# Nanobody replacements against an Armatimonadota 4Fe4S-binding SPASM domain protein

Target sequence: MDSQCEPFKCCTLCGSRWSGLERFVLDTELKVEGYQANFVDPDYGLFLVTHDIDGCGTTLAVWANDFRHLYTGPVYAERHTGQEHCTGRCLERNLVEACDAPCDMAWVRHVLQWLRRHELPPHLAAAAS

Starting nanobody (VHH): EVQLVESGGGLVQPGGSLRLSCAASGGTSDYDVYGWFRQAPGKEREFVAAIDTRTGRTAYADSVKGRFTISADNSKNTAYLQMNSLKPEDTAVYYCAKQSYGRLTDWGQGTLVTVSS

The site on this SPASM domain-containing protein consists mostly of loops, including Ala37 to Asp41 and a stretch around Thr81, plus strand residues such as Gln36, Leu46 and Trp63 and the helical Leu91. Numbering is sequential along each chain, without an antibody scheme.

All structures and binding effects here are a prediction model's estimates, not measurements. Every replacement was in the nanobody, and each round was compared with the baseline, the best design up to then.

## Round 1

Thr58Arg + Gln99Gly ranked far lower. Gln99 in CDR3 had hydrogen-bonded to the backbone of target Ala37 and Phe39 and packed against Phe39, while Thr58 in CDR2 only grazed target Val40. The variant could not be placed reliably. Glycine has no side chain to make those bonds, a plausible cause, though the arginine may have contributed.

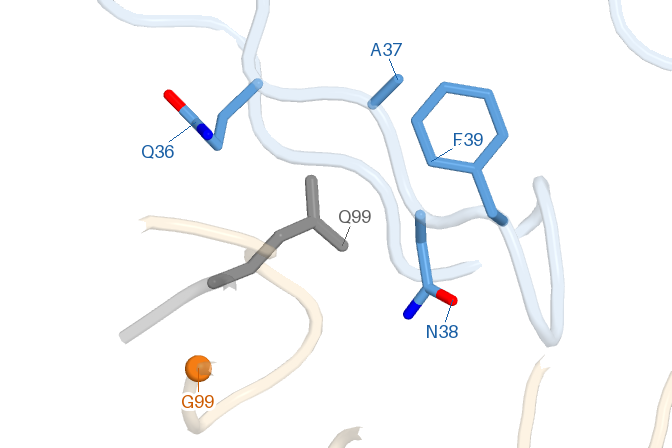
Gln99Gly near target Gln36 to Phe39, with the old side chain gray, the new one orange and target residues blue. The close-ups each come from a single predicted structure, whose polar contacts are dashed; the discussion ignores those that don't recur across predictions.

## Round 2

Asp52Asn was predicted to be deleterious. This CDR2 aspartate had only brushed target Val40, and the neutral amide left the binding pose uncertain. So marginal a contact does not explain the drop.

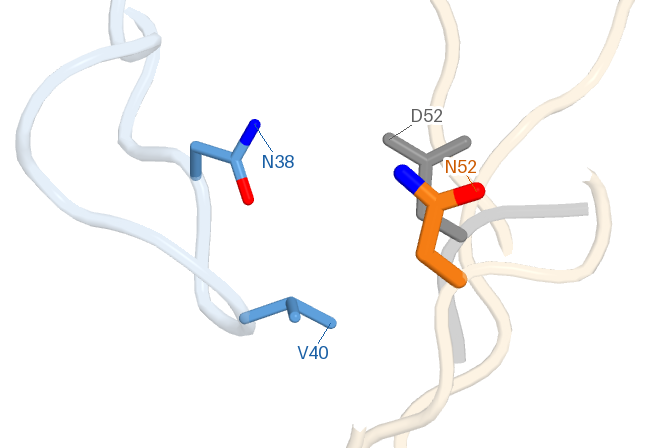
Asp52Asn beside target Asn38 and Val40.

## Round 3

Asp52Val + Ser100Tyr came out far behind in the prediction. Asp52 had sat at the edge of target Val40, and Ser100 in CDR3 had scarcely reached target Gln36. No dependable pose emerged. Losing polarity at 52 or adding bulk at 100 could have been responsible.

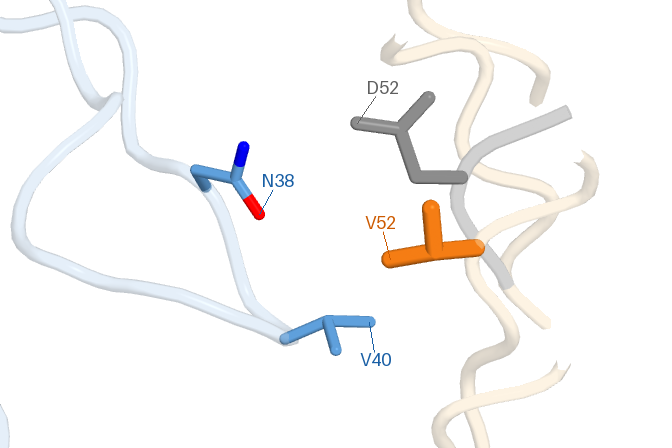
Asp52Val with target Asn38 and Val40.

## Round 4

Ala50Val was predicted to diminish binding sharply. The methyl group of this CDR2 alanine had rested against target Phe39 and Val40, whereas the valine variant had no convincing placement. A hydrophobic surface can still be a tight one, and there was probably no room for a branched side chain.

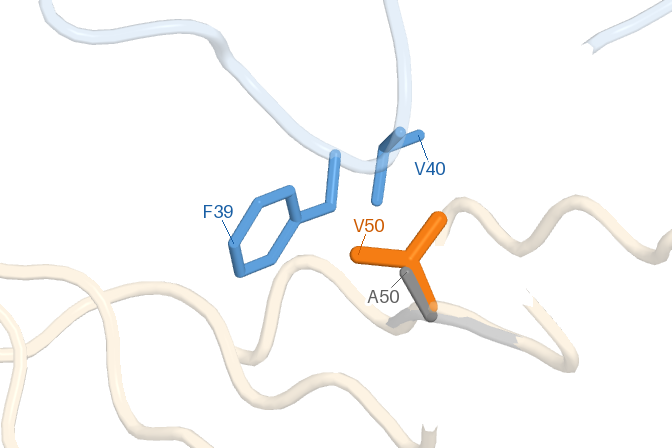
Ala50Val overlaid on the baseline pose, with target Phe39 and Val40.

## Round 5

Arg57His + Tyr101Val ranked lower. Arg57 in CDR2 had formed a salt bridge with target Asp41, and Tyr101 in CDR3 had lain against target Leu46 and Ala61. The new pose was unreliable. Histidine is shorter and mostly uncharged, and valine covers less surface than tyrosine, so either could have cost contact.

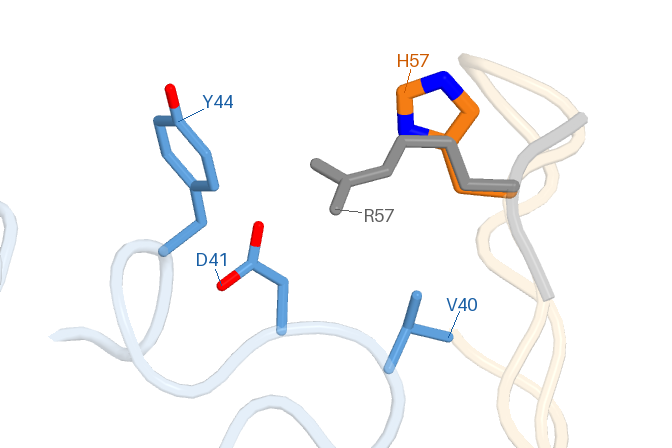
Arg57His near target Val40, Asp41 and Tyr44.

## Round 6

Leu104Pro was predicted to boost binding greatly, and it became part of the baseline. Like the leucine, this CDR3 proline packed against target Arg93, but neighboring nanobody Arg103 gained a backbone hydrogen bond to target Gln36. Proline restricts backbone rotation, so it may have held the loop in a shape that suited the site.

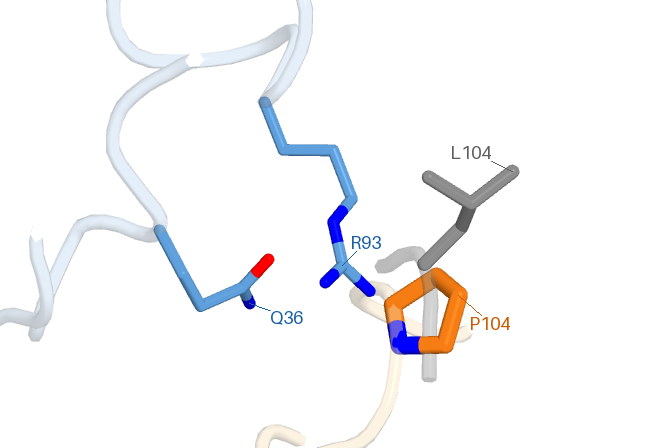
Leu104Pro with target Gln36 and Arg93.

## Round 7

The prediction put Gln99Ser + Thr105Leu far behind the new baseline. Gln99 had bonded to the target's Ala37 and Phe39 backbone, while Thr105 in CDR3 had hydrogen-bonded to target Gln36 and touched Phe39. The variant lacked a trustworthy pose. Serine is probably too short to stand in for glutamine, and leucine has no hydroxyl, but their effects could not be separated.

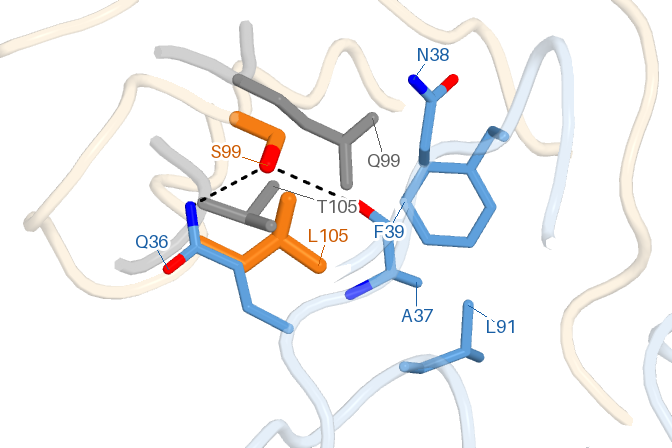
Gln99Ser + Thr105Leu near target Gln36 to Phe39 and Leu91.

## Round 8

Val33Ile + Thr105Ile was predicted to be roughly neutral and was not kept. In CDR1, Val33 had touched target Val40, and the longer isoleucine also reached Asn38 and Phe39. Ile105 gave up the hydrogen bond to target Gln36, kept Phe39 and added Leu91.

Elsewhere, nanobody Ser100 and Gly102 gained backbone hydrogen bonds to target Gln36 and Arg93 respectively, while nanobody Ala50 lost contact with Val40. Gains and losses may have cancelled.

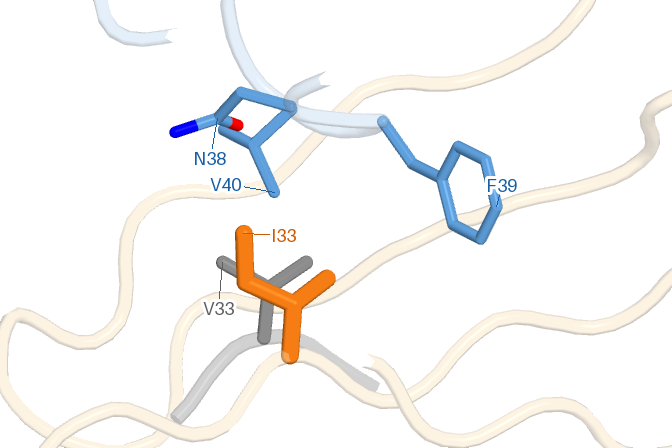
Val33Ile beside target Asn38, Phe39 and Val40.

## Round 9

Gly102Glu + Arg103Leu was predicted to be very harmful. In CDR3, Gly102 had skimmed target Leu46 and Arg93, and Arg103 had made the backbone hydrogen bond to Gln36. Neither new residue held a consistent contact.

Nanobody Tyr31, Phe47 and Asp52 picked up packing on target Trp63, Phe39 and Val40 respectively, but nanobody Ala50, Asp62 and Gln99 lost theirs on Val40, Glu78 and Phe39. Such scattered changes suggest that a reshaped CDR3 shifted the whole interface.

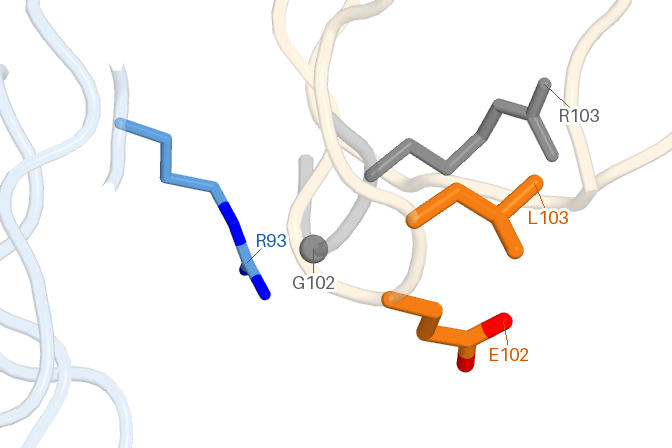
Gly102Glu + Arg103Leu near target Arg93.

## Round 10

Gln99Tyr + Tyr101Val ranked much lower. Gln99 had gripped the target backbone at Ala37 and Phe39, and Tyr101 had covered target Leu46 and Trp63. No clear pose remained. A rigid ring probably cannot reproduce the amide's bonding geometry, and valine offers less to the hydrophobic patch.

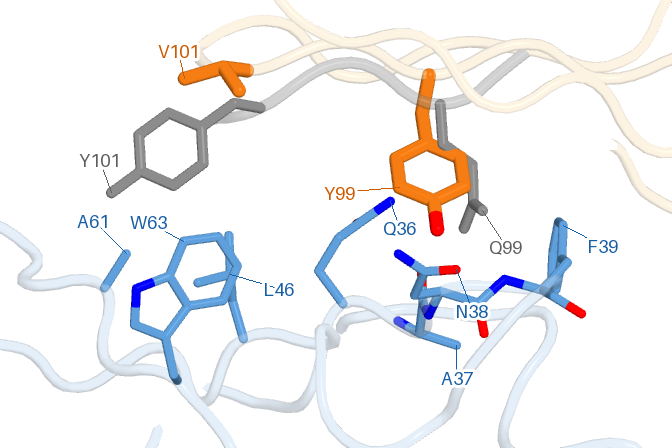
Gln99Tyr + Tyr101Val overlaid on the baseline pose, with target Gln36 to Phe39, Leu46, Ala61 and Trp63.

## Round 11

With Ile51Val + Gln99Tyr, predicted binding was greatly diminished. Ile51 in CDR2 had hardly met target Val40, whereas Gln99 had been bonded to the neighboring target backbone. The placement was again doubtful. Tyr99, shared with round 10, was the likelier cause, though it was not tested alone.

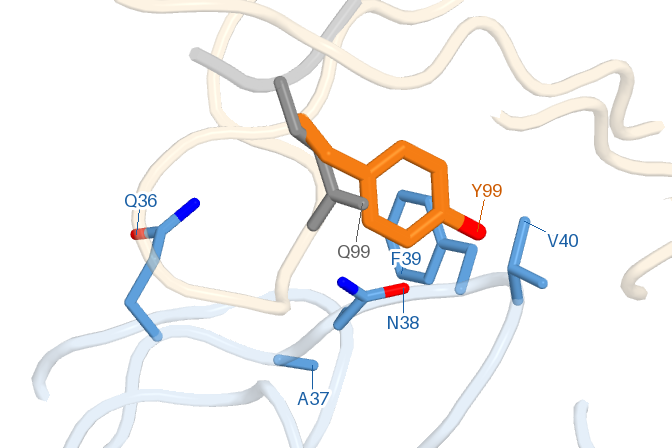
Gln99Tyr overlaid on the baseline pose, with target Gln36 to Val40.

## Round 12

Arg57Gly was predicted to be strongly deleterious. It removed the side chain that formed the salt bridge with target Asp41, and no reliable pose was found. This single replacement, consistent with round 5, suggested that the long, positive side chain mattered, although glycine may also have loosened CDR2.

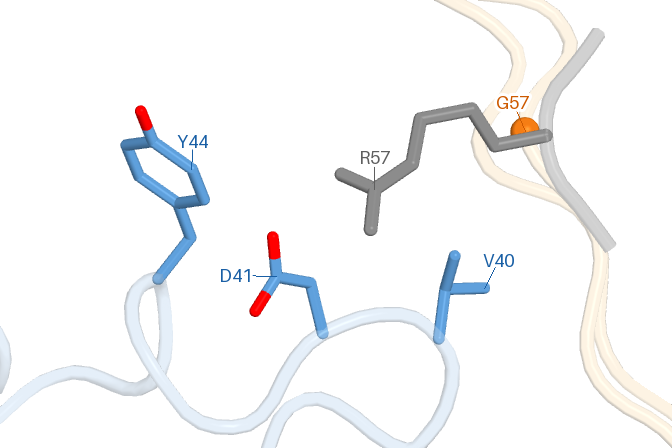
Arg57Gly near target Val40, Asp41 and Tyr44.

## Round 13

Val33Ile + Asp52Asn came out ahead in the prediction, and both replacements joined Leu104Pro in the baseline. Ile33 packed against target Val40 as valine had, and Asn52 grazed Val40 as aspartate had, so these contacts do not account for the gain. Asp52Asn alone had ranked lower in round 2, so its effect may depend on Ile33 or Pro104, or the isoleucine may have outweighed it.

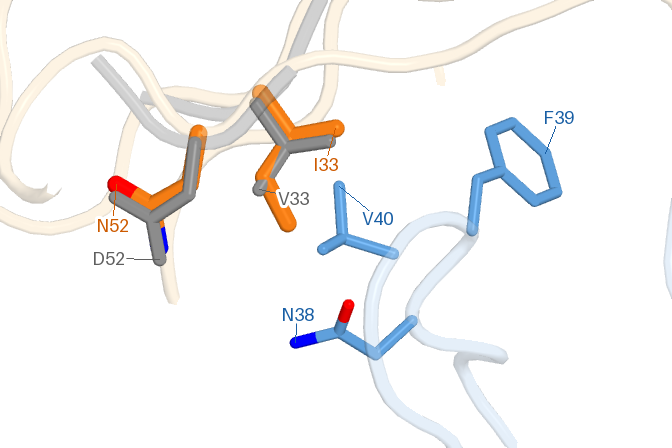
Val33Ile + Asp52Asn with target Asn38, Phe39 and Val40.

## Round 14

Tyr31Arg + Gln99Arg fell far behind in the prediction. In this baseline, Tyr31 in CDR1 had hydrogen-bonded to target Asn38 and the Tyr44 backbone while packing against Trp63. Gln99 had retained its usual bonds. The variant could not be positioned with confidence. Arginine donates hydrogen bonds, but its charge and shape probably made it a poor substitute at one or both positions.

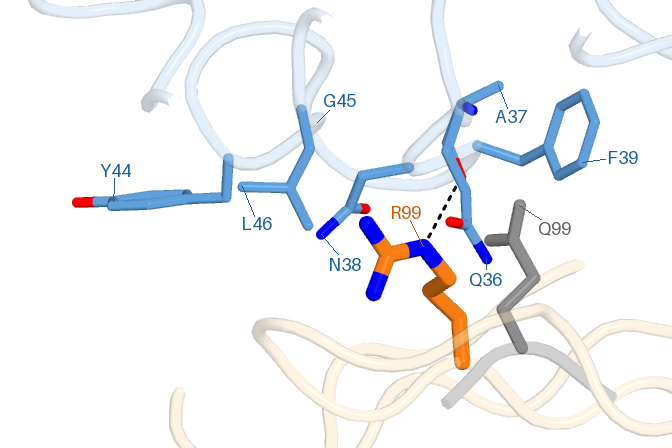
Gln99Arg near target Gln36 to Phe39 and Tyr44 to Leu46.

## Round 15

Tyr31Asn + Asn52Ile ranked far lower. Tyr31 had linked target Asn38, Tyr44 and Trp63, while Asn52 had only skirted Val40, and the new pose was uncertain. Asparagine lacks tyrosine's reach and ring. Isoleucine also put a branched hydrophobe at 52, as in round 3, so either could be to blame.

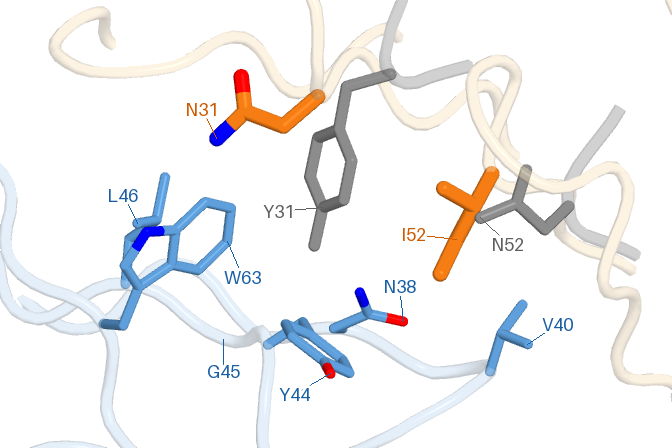
Tyr31Asn + Asn52Ile near target Asn38, Val40, Tyr44 to Leu46 and Trp63.

## The best design and what the target wants

The best design came from round 13 and carried Val33Ile + Asp52Asn + Leu104Pro. It ranked far higher than the start, with a moderately confident predicted interface.

Final sequence: EVQLVESGGGLVQPGGSLRLSCAASGGTSDYDIYGWFRQAPGKEREFVAAINTRTGRTAYADSVKGRFTISADNSKNTAYLQMNSLKPEDTAVYYCAKQSYGRPTDWGQGTLVTVSS

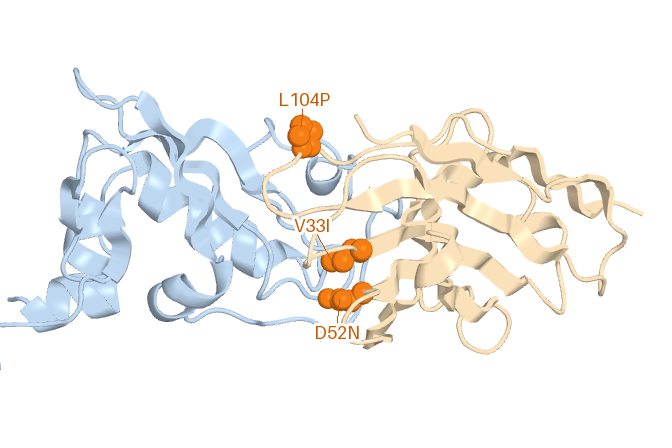
The final complex, with the target pale blue, the nanobody pale orange and the changed side chains as orange spheres.

The clearest predicted preferences came from single replacements: proline at 104 against target Arg93, arginine at 57 opposite Asp41, and a small alanine at 50 against Phe39.

The predictions also favor glutamine at 99 for the target's Ala37 and Phe39 backbone, tyrosines at 31 and 101 around Trp63, and keeping Gly102 and Arg103, though these were only changed in pairs. Ile33 and Asn52, by target Val40, were predicted to be helpful together. Framework Phe37, Arg45 and Trp107 packed against target Leu91, and Phe47 against Arg79 and Thr81, but none was varied.

The predictions argue against enlarging Ala50, losing the charge at 57, replacing Gln99 or shrinking either tyrosine, and more tentatively against branched hydrophobes at 52.